# An antibody Fv against the PqqD peptide chaperone

Target, the bacterial pyrroloquinoline quinone biosynthesis peptide chaperone PqqD: MNNNVGLQRTDIVEIDPTFLFRWEEPQRAYVLLYPEGLVKLNSTAGEILAVVAQTVAVGDLLDNFIAKYNNPDIEDDILTFLEASNERGWVRIKR

Starting heavy-chain and light-chain variable domains: VH: EVKLHQSGAELVNPGASVKISCKAPGYTYTNPKMEWVKQRPGHGLEWIGEINLKKGKTNYNEKFKDKATFTADTSSNTAYMQLSSLTSDDSAVYYCAKEFEFYWGQGTTVTVSS VL: DIELTQSPSSMYASLGERVTITCKASQDIFDFLNWFQQKPGKSPKTLIYHADQLADGVPSRFSGSGSGQDYSLIISSLEFEDMGIYYCLQDIKRPYTFGGGTKLELK

Computed backbone of the complex, before any changes:
Amino acid sequence: MNNNVGLQRTDIVEIDPTFLFRWEEPQRAYVLLYPEGLVKLNSTAGEILAVVAQTVAVGDLLDNFIAKYNNPDIEDDILTFLEASNERGWVRIKR
Amino acid sequence: EVKLHQSGAELVNPGASVKISCKAPGYTYTNPKMEWVKQRPGHGLEWIGEINLKKGKTNYNEKFKDKATFTADTSSNTAYMQLSSLTSDDSAVYYCAKEFEFYWGQGTTVTVSS
Amino acid sequence: DIELTQSPSSMYASLGERVTITCKASQDIFDFLNWFQQKPGKSPKTLIYHADQLADGVPSRFSGSGSGQDYSLIISSLEFEDMGIYYCLQDIKRPYTFGGGTKLELK
């Protein structure tokens, strides 16, 4: 059995407490702040993490963005981003 | 300046196995992954896979799933990669890298004799 | 798998010249892009991580830019020691993949 690396629609995602998610007006971008520095996010990553910041189910997040862009093909991109974010410690998964 | 130290060059027969070591300094990093990379002359770089040094979790590139096996010894901060059933296609320089943001090992040349 | 296409595959440039090397991803990689330099006979050295973050000890003449699918490595004023091969790598989705490399040679 694999290590359950796939996200399920019922999984809950949130910003890891070690980071502060905020908009930075001089950069006109969302950032993740942590003690040693910051990560600047592109606009798509910022939009996704803005929803994650509300602590949501993966399914609800996916449905939100598929409806917003009227494009079911973005599902894999969003899941890929969420998994990479979890690996970097930006996002934690509650099951 | 090199933070990762790899084991020395290997000259081996076809069908044999080799085990390459990669020792990191006694440092705890928030995401303690060791990446393994293959470089053949004129073929660029290929990601083989990774191992989490604390948890032991592995992820393999499917291309290398039946070729490479990762292990780690947390007490010595050392990662290992075993390459099995060697052929001439396995002759390459093999690198370890601790998360691509920081540093690379010096490389281990494996030569599979004909 | 995510494909990274580097351009050019090789180039010649003069000392002091501004050099730009590009890396195009087959899908959005959300700035999960890294740049490495490899000098002959040496292991790769990290220059840039997360698209635009300068690695420790790397001269400030190196910079990274881009977002989405299109990324660039820039050397503002080429130095003699900058000769070598440059690679990009995406680390958003396994298997992680490298660009084909850009060989930079001095005139």
């Amino acid at each position: 059995m694999n290590n359950n690396v796939g996200l399920q629609r019922t999984d809950i995602v949130e910003i890891d407490p070690t980071f502060l998610f905020r908009w930075e007006e001089p950069q006109r971008a969302y950032v993740l702040l942590y003690p040693e520095g910051l990560v600047k996010l592109n606009s798509t990553a910022g939009e996704i993490l803005a929803v994650v910041a509300q602590t949501v189910a993966v399914g609800d997040l996916l449905d939100n963005f598929i409806a917003k862009y009227n494009n079911p093909d973005i599902e894999d991109d969003i899941l890929t981003f969420l998994e990479a974010s979890n690996e970097r410690g930006w996002v934690r998964i509650k099951r | 300046e090199v933070k990762l130290h790899q084991s020395g060059a290997e000259l081996v027969n076809p069908g044999a196995s080799v085990k390459i070591s990669c020792k990191a300094p006694g440092y705890t990093y928030t995401n303690p992954k060791m990446e393994w990379v293959k470089q053949r002359p004129g073929h660029g770089l290929e990601w083989i896979g990774e191992i989490n040094l604390k948890k032991g979790k592995t992820n393999y590139n499917e291309k290398f799933k039946d070729k490479a096996t990762f292990t780690a010894d947390t007490s010595s901060n050392t990662a290992y990669m075993q390459l099995s059933s060697l052929t001439s296609d396995d002759s390459a320089v093999y690198y370890c890298a601790k998360e691509f943001e920081f540093y690379w090992g010096q490389g281990t040349t494996v030569t599979v004799s004909s | 798998d995510i494909e990274l296409t580097q351009s050019p595959s090789s180039m010649y440039a003069s000392l002091g010249e501004r050099v730009t090397i590009t890396c195009k991803a087959s899908q959005d990689i959300f700035d999960f892009l890294n740049w490495f330099q490899q000098k002959p006979g040496k292991s790769p050295k990290t220059l840039i991580y997360h698209a635009d973050q300068l690695a420790d000890g790397v001269p400030s003449r190196f910079s990274g830019s881009g977002s989405g699918q299109d990324y660039s490595l820039i050397i503002s004023s080429l130095e003699f020691e900058d000769m070598g091969i440059y690679y990009c790598l995406q680390d958003i989705k396994r298997p992680y993949t490298f660009g084909g490399g850009t060989k930079l040679e001095l005139k």

The site on the target is largely helical, with a nonpolar patch around Ala45, Phe81, Ala84 and Trp90, bordered by charged Lys40, Glu87 and Arg88. Numbering runs sequentially along each chain. All structures and outcomes here are computed, and none has been tested experimentally.

## Heavy-chain Tyr57, light-chain Val92

Tyrosine goes in place of heavy-chain Lys57, which has no steady contact, and valine in place of light-chain Ile92, which rests on target Thr80 and Ala84. The mutations are predicted to leave affinity about the same. Tyrosine gains target Asn3 while the shorter valine loses Ala84, perhaps an even trade. Neither is kept.

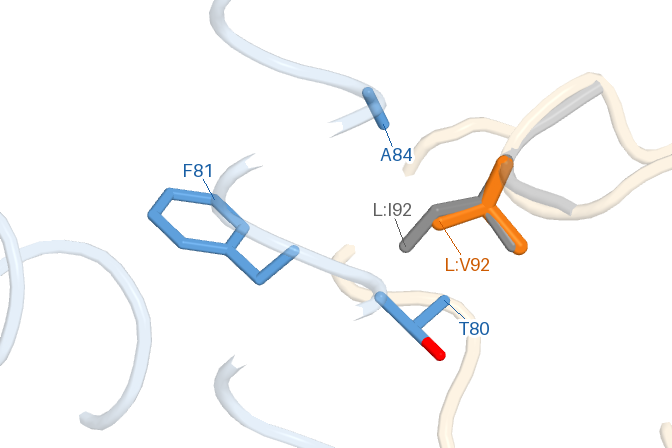
Light-chain Ile92 to valine near target Thr80, Phe81 and Ala84, with the old side chain gray, the new orange and target residues blue. Dashes in these pictures mark polar contacts in a single prediction; the text counts only contacts that most of the models share.

## Heavy-chain Ser101, light-chain Lys30 and Glu32

Serine replaces heavy-chain Glu101, salt-bridged to target Arg88. Lysine replaces light-chain Phe30, which covers target Thr44, Ala45, Ile48 and Phe81, and glutamate replaces light-chain Phe32, which covers target Phe81, Ala84, Arg88 and Trp90. Against the best design so far, the predicted outcome is a large loss. No reliable pose emerges; burying charges on a nonpolar patch is probably costly.

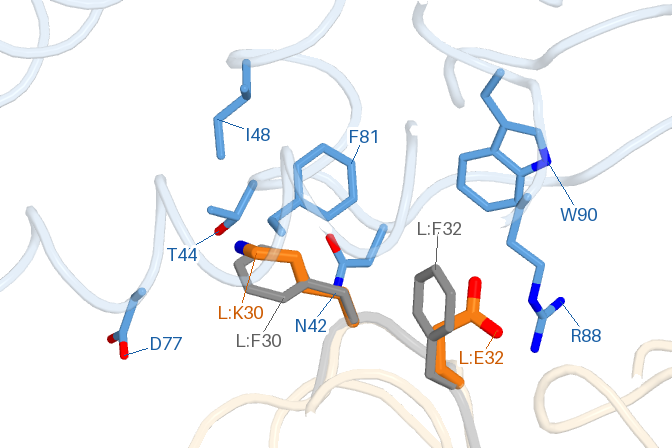
Light-chain Lys30 and Glu32 overlaid on the earlier pose, near target Thr44, Phe81 and Trp90.

## Heavy-chain Gln101, light-chain Leu30 and Arg50

This mutant has glutamine in place of heavy-chain Glu101, leucine in place of light-chain Phe30, and arginine in place of light-chain His50, which lies against target Val39 and Trp90. Modelled binding drops sharply. The pose is uncertain, but glutamine cannot form a salt bridge, and two flat rings are gone.

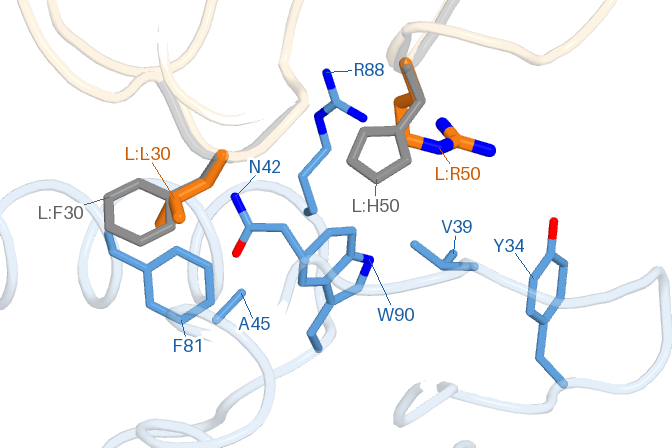
Light-chain Leu30 and Arg50 overlaid on the earlier pose, near target Val39, Phe81 and Trp90.

## Light-chain Tyr30, Leu50 and Gln92

Three light-chain packing residues change: tyrosine in place of Phe30, leucine in place of His50 and glutamine in place of Ile92. Computed binding is much weaker, with no dependable pose. Keeping position 30 aromatic does not suffice in this combination.

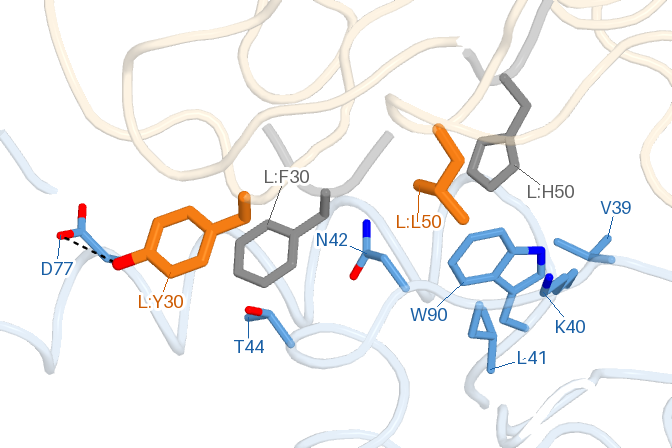
Light-chain Tyr30 and Leu50 near target Val39, Thr44 and Trp90.

## Light-chain Thr31 and Asn52

Threonine replaces light-chain Asp31, which sits against target Asn42, and asparagine replaces light-chain Asp52, salt-bridged to target Lys40. In the prediction, this looks like a step backward. The placement is unclear, though losing two negative charges near Lys40 may matter.

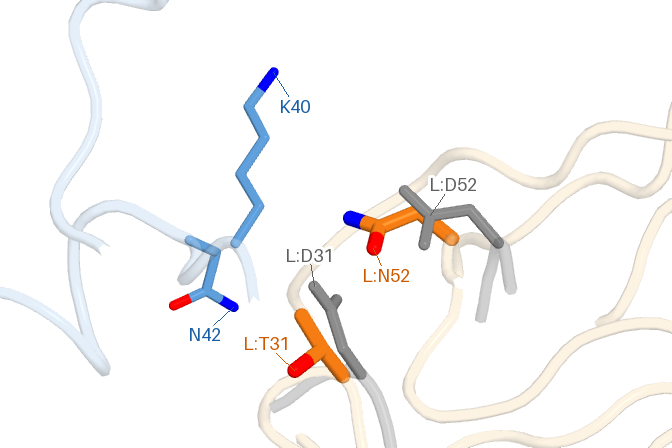
Light-chain Thr31 and Asn52 near target Lys40 and Asn42.

## Light-chain Pro32 and Pro52

Proline goes in place of both light-chain Phe32, on the nonpolar patch, and light-chain Asp52, the partner of target Lys40. These mutations greatly decrease predicted affinity, and docking becomes unreliable. Besides removing a ring and a charge, the prolines may distort both loops.

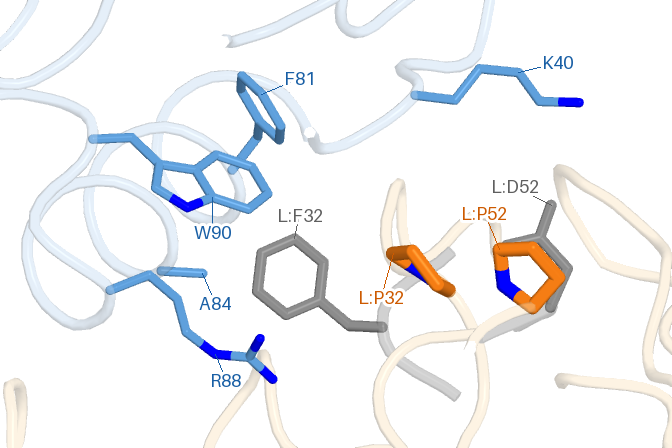
Light-chain Pro32 and Pro52 overlaid on the earlier pose, near target Lys40, Phe81 and Trp90.

## Light-chain Trp30, Glu32 and Gln93

In the light chain, tryptophan and glutamate replace the patch-covering Phe30 and Phe32, and glutamine replaces Lys93, which leans on target Thr80. The mutations severely compromise predicted affinity, leaving no trustworthy pose. Tryptophan may be too bulky, and glutamate again faces a nonpolar surface.

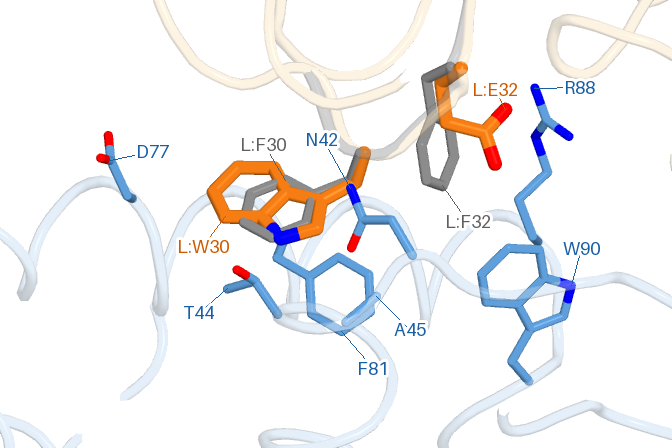
Light-chain Trp30 and Glu32 overlaid on the earlier pose, near target Thr44, Phe81 and Trp90.

## Heavy-chain Pro100, light-chain Val92

Proline replaces heavy-chain Phe100, which has no steady contact, and valine replaces light-chain Ile92, on target Thr80 and Ala84. The predicted outcome is a gain, and both mutations carry forward. Proline makes no steady contact either, valine keeps only Thr80, and light-chain His50 loses target Val39. The contacts do not explain the gain; proline might stiffen CDR-H3.

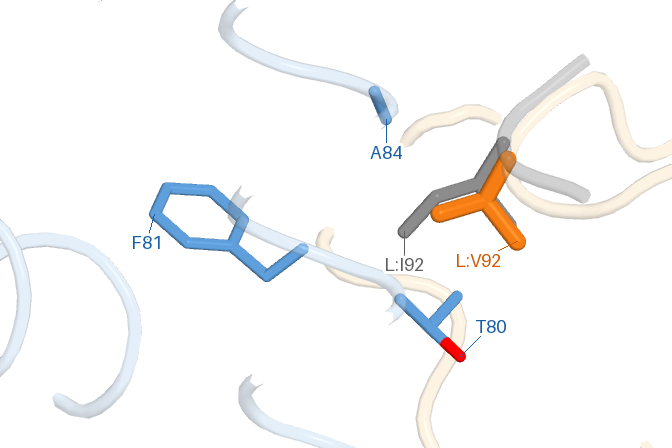
Light-chain Val92 near target Thr80, Phe81 and Ala84.

## Heavy-chain Tyr57, light-chain Lys94

Tyrosine goes in place of heavy-chain Lys57, now grazing target Asn3, and lysine in place of light-chain Arg94, salt-bridged to target Glu87. Modelled binding rises, and both are kept. Tyrosine lies against Asn3, lysine preserves the bridge, and light-chain His50 regains target Val39. Added packing may help, though neither mutation is tested alone.

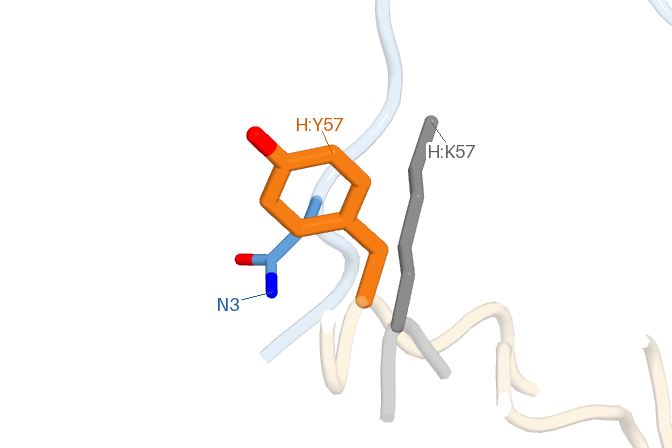
Heavy-chain Tyr57 near target Asn3.

## Heavy-chain His33 and Arg99, light-chain Glu91

Histidine replaces heavy-chain Lys33, salt-bridged to target Glu87; arginine replaces heavy-chain Glu99, which brushes target Arg88; and glutamate replaces light-chain Asp91, salt-bridged to that same arginine. Computed binding is far weaker, with no settled pose. Mostly neutral histidine, an added positive charge and a longer acid could each upset the charge pairing.

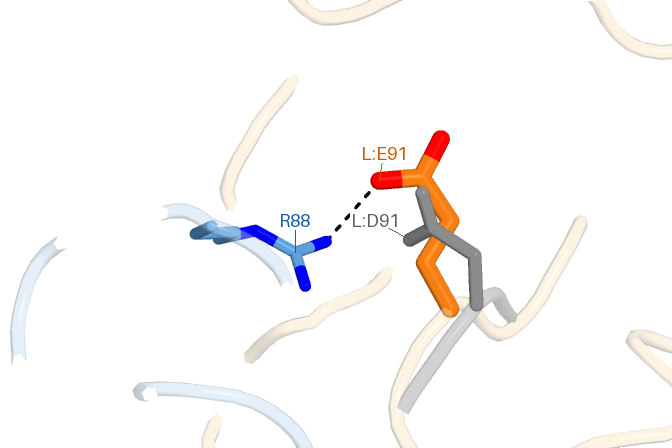
Light-chain Glu91 near target Arg88.

## Light-chain Asn31 and Glu53

Asparagine replaces light-chain Asp31, now only skimming target Lys40 and Asn42, and glutamate replaces light-chain Gln53, which has no steady contact. The mutant looks like a predicted setback. Asparagine keeps the same faint contacts and glutamate just reaches target Leu38, which leaves the loss unexplained.

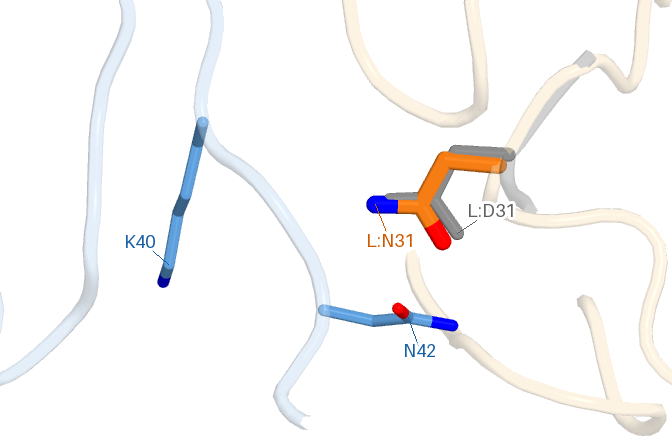
Light-chain Asn31 near target Lys40 and Asn42.

## Heavy-chain Gln59 and Ser100, light-chain His30

Glutamine replaces heavy-chain Asn59, faintly touching target Asn2 and Asn4, and serine replaces heavy-chain Pro100, now brushing target Arg88. Histidine replaces light-chain Phe30, now on target Thr44, Ala45, Asp77 and Phi81's helix face. These mutations sharply decrease predicted affinity, and the pose is unresolved. A more polar ring and a looser CDR-H3 are both plausible causes.

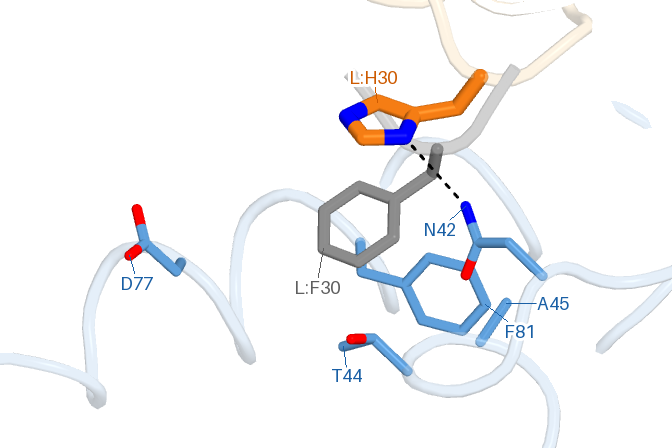
Light-chain His30 near target Thr44, Ala45, Asp77 and Phe81.

## Light-chain Met30 and Ser96

Methionine goes in place of light-chain Phe30, on the patch, and serine in place of light-chain Tyr96, hydrogen-bonded to target Glu87. Predicted affinity suffers badly, with no reliable pose. Flexible methionine may not match the ring's fit, and serine is probably too short to reach Glu87.

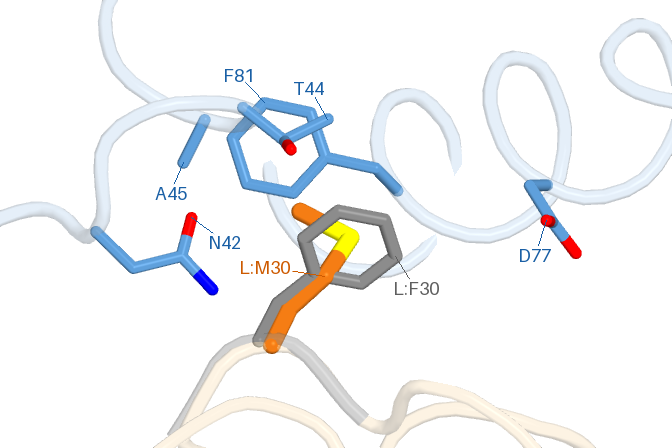
Light-chain Met30 overlaid on the earlier pose, near target Thr44, Ala45 and Phe81.

## Heavy-chain Ser99 and Tyr102, light-chain Asn31

Serine replaces heavy-chain Glu99, marginally touching target Arg88; tyrosine replaces heavy-chain Phe102, which has no steady contact; and asparagine replaces light-chain Asp31, skimming target Lys40 and Asn42. The predicted outcome is a gain, and all three carry forward. Serine and tyrosine make no steady contact, asparagine also brushes target Leu41, and heavy-chain Pro100 now settles against Arg88. Since light-chain Asn31 also appeared in a losing mutant, a reshaped CDR-H3 seems the likelier cause.

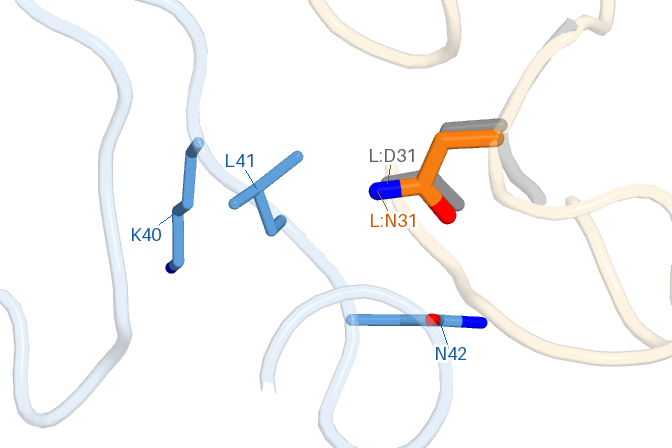
Light-chain Asn31 near target Lys40, Leu41 and Asn42.

## Heavy-chain Asn58, light-chain Arg50

Asparagine replaces heavy-chain Thr58, which grazes target Met1 and Asn2, and arginine replaces light-chain His50, on target Val39 and Trp90. Modelled binding falls steeply, and the placement is uncertain. Arginine is the likelier culprit, bringing a long, charged side chain to a nonpolar contact.

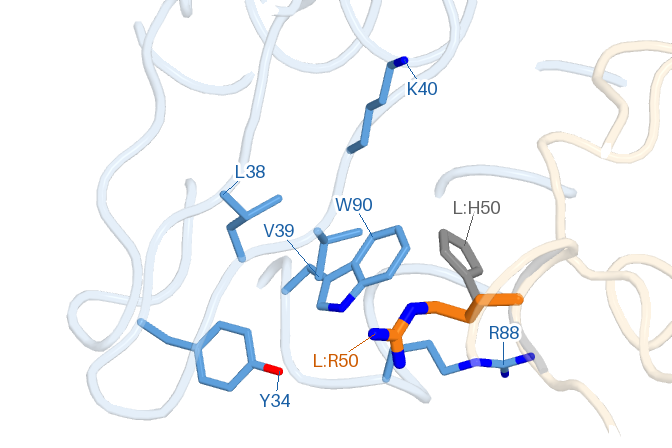
Light-chain Arg50 near target Val39, Lys40, Arg88 and Trp90.

## Light-chain His28 and Ala32

Histidine replaces light-chain Asp28, hydrogen-bonded to target Asn42, and alanine replaces light-chain Phe32, on target Phe81, Ala84, Arg88 and Trp90. Computed binding is much weaker, without a dependable pose. Alanine probably leaves a cavity, and the hydrogen bond may go too.

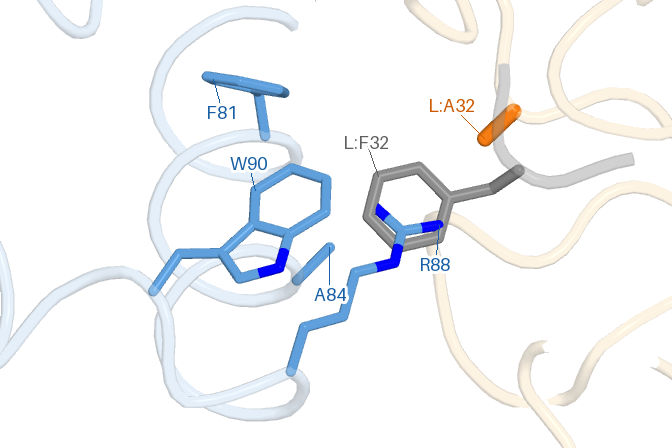
Light-chain Ala32 near target Phe81, Ala84, Arg88 and Trp90.

## Heavy-chain Arg33, light-chain Thr31 and Ser32

Arginine replaces heavy-chain Lys33, the partner of target Glu87. Threonine replaces light-chain Asn31, lightly touching target Lys40, Leu41 and Asn42, and serine replaces light-chain Phe32 on the patch. In the prediction, this looks like a long step backward, with no clear pose. Arginine conserves the charge, so suspicion falls mainly on the missing ring.

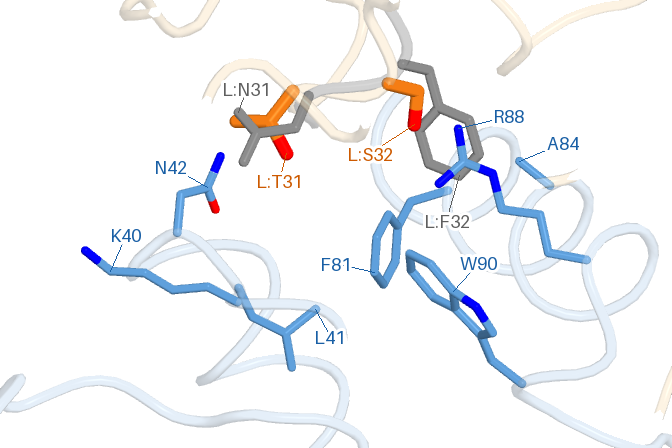
Light-chain Thr31 and Ser32 near target Asn42, Phe81 and Trp90.

## Light-chain Arg92 and Gln93

Arginine goes in place of light-chain Val92 and glutamine in place of light-chain Lys93. Both old residues rest on target Thr80, and the lysine now also bridges to target Asp76. The mutations greatly decrease predicted affinity, and docking is unreliable. Arginine may crowd the helix, while glutamine forfeits the salt bridge.

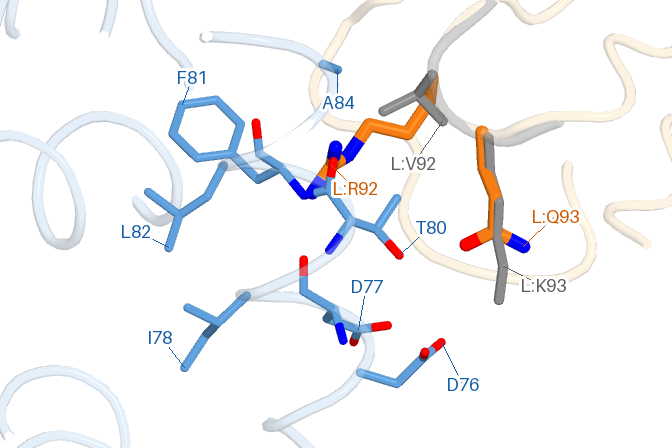
Light-chain Arg92 and Gln93 overlaid on the earlier pose, near target Asp76, Thr80 and Ala84.

## The resulting design

The best design overall carries heavy-chain Tyr57, Ser99, Pro100 and Tyr102 with light-chain Asn31, Val92 and Lys94. It is predicted to be far better than the start, with moderate confidence in its interface.

Its sequences: VH: EVKLHQSGAELVNPGASVKISCKAPGYTYTNPKMEWVKQRPGHGLEWIGEINLKKGYTNYNEKFKDKATFTADTSSNTAYMQLSSLTSDDSAVYYCAKSPEYYWGQGTTVTVSS VL: DIELTQSPSSMYASLGERVTITCKASQDIFNFLNWFQQKPGKSPKTLIYHADQLADGVPSRFSGSGSGQDYSLIISSLEFEDMGIYYCLQDVKKPYTFGGGTKLELK

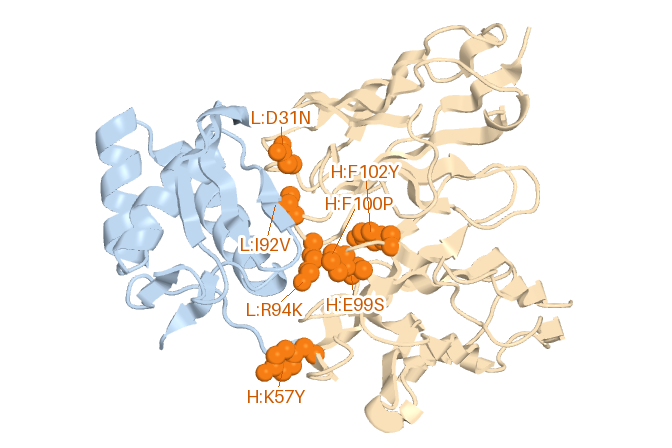
The whole complex, target pale blue and binder pale orange, with side chains that differ from the start as orange spheres.

## What this target wants

The predictions favor phenylalanine at light-chain positions 30 and 32, covering the patch around target Phe81, and light-chain His50 against target Val39 and Trp90. Every mutant that altered one of these fared far worse, though always alongside other mutations.

Around that core, they favor complementary polar groups: heavy-chain Lys33 and light-chain Lys94 and Tyr96 for target Glu87, light-chain Asp91 for target Arg88, light-chain Lys93 for target Asp76, and light-chain Asp28 for target Asn42. Light-chain position 92 suits a compact nonpolar side chain on target Thr80.

The predicted gains come with conservative changes at the rim and changes in CDR-H3, including heavy-chain Pro100. The predictions argue against putting charged or small side chains on the nonpolar patch, and against breaking the salt bridges around it.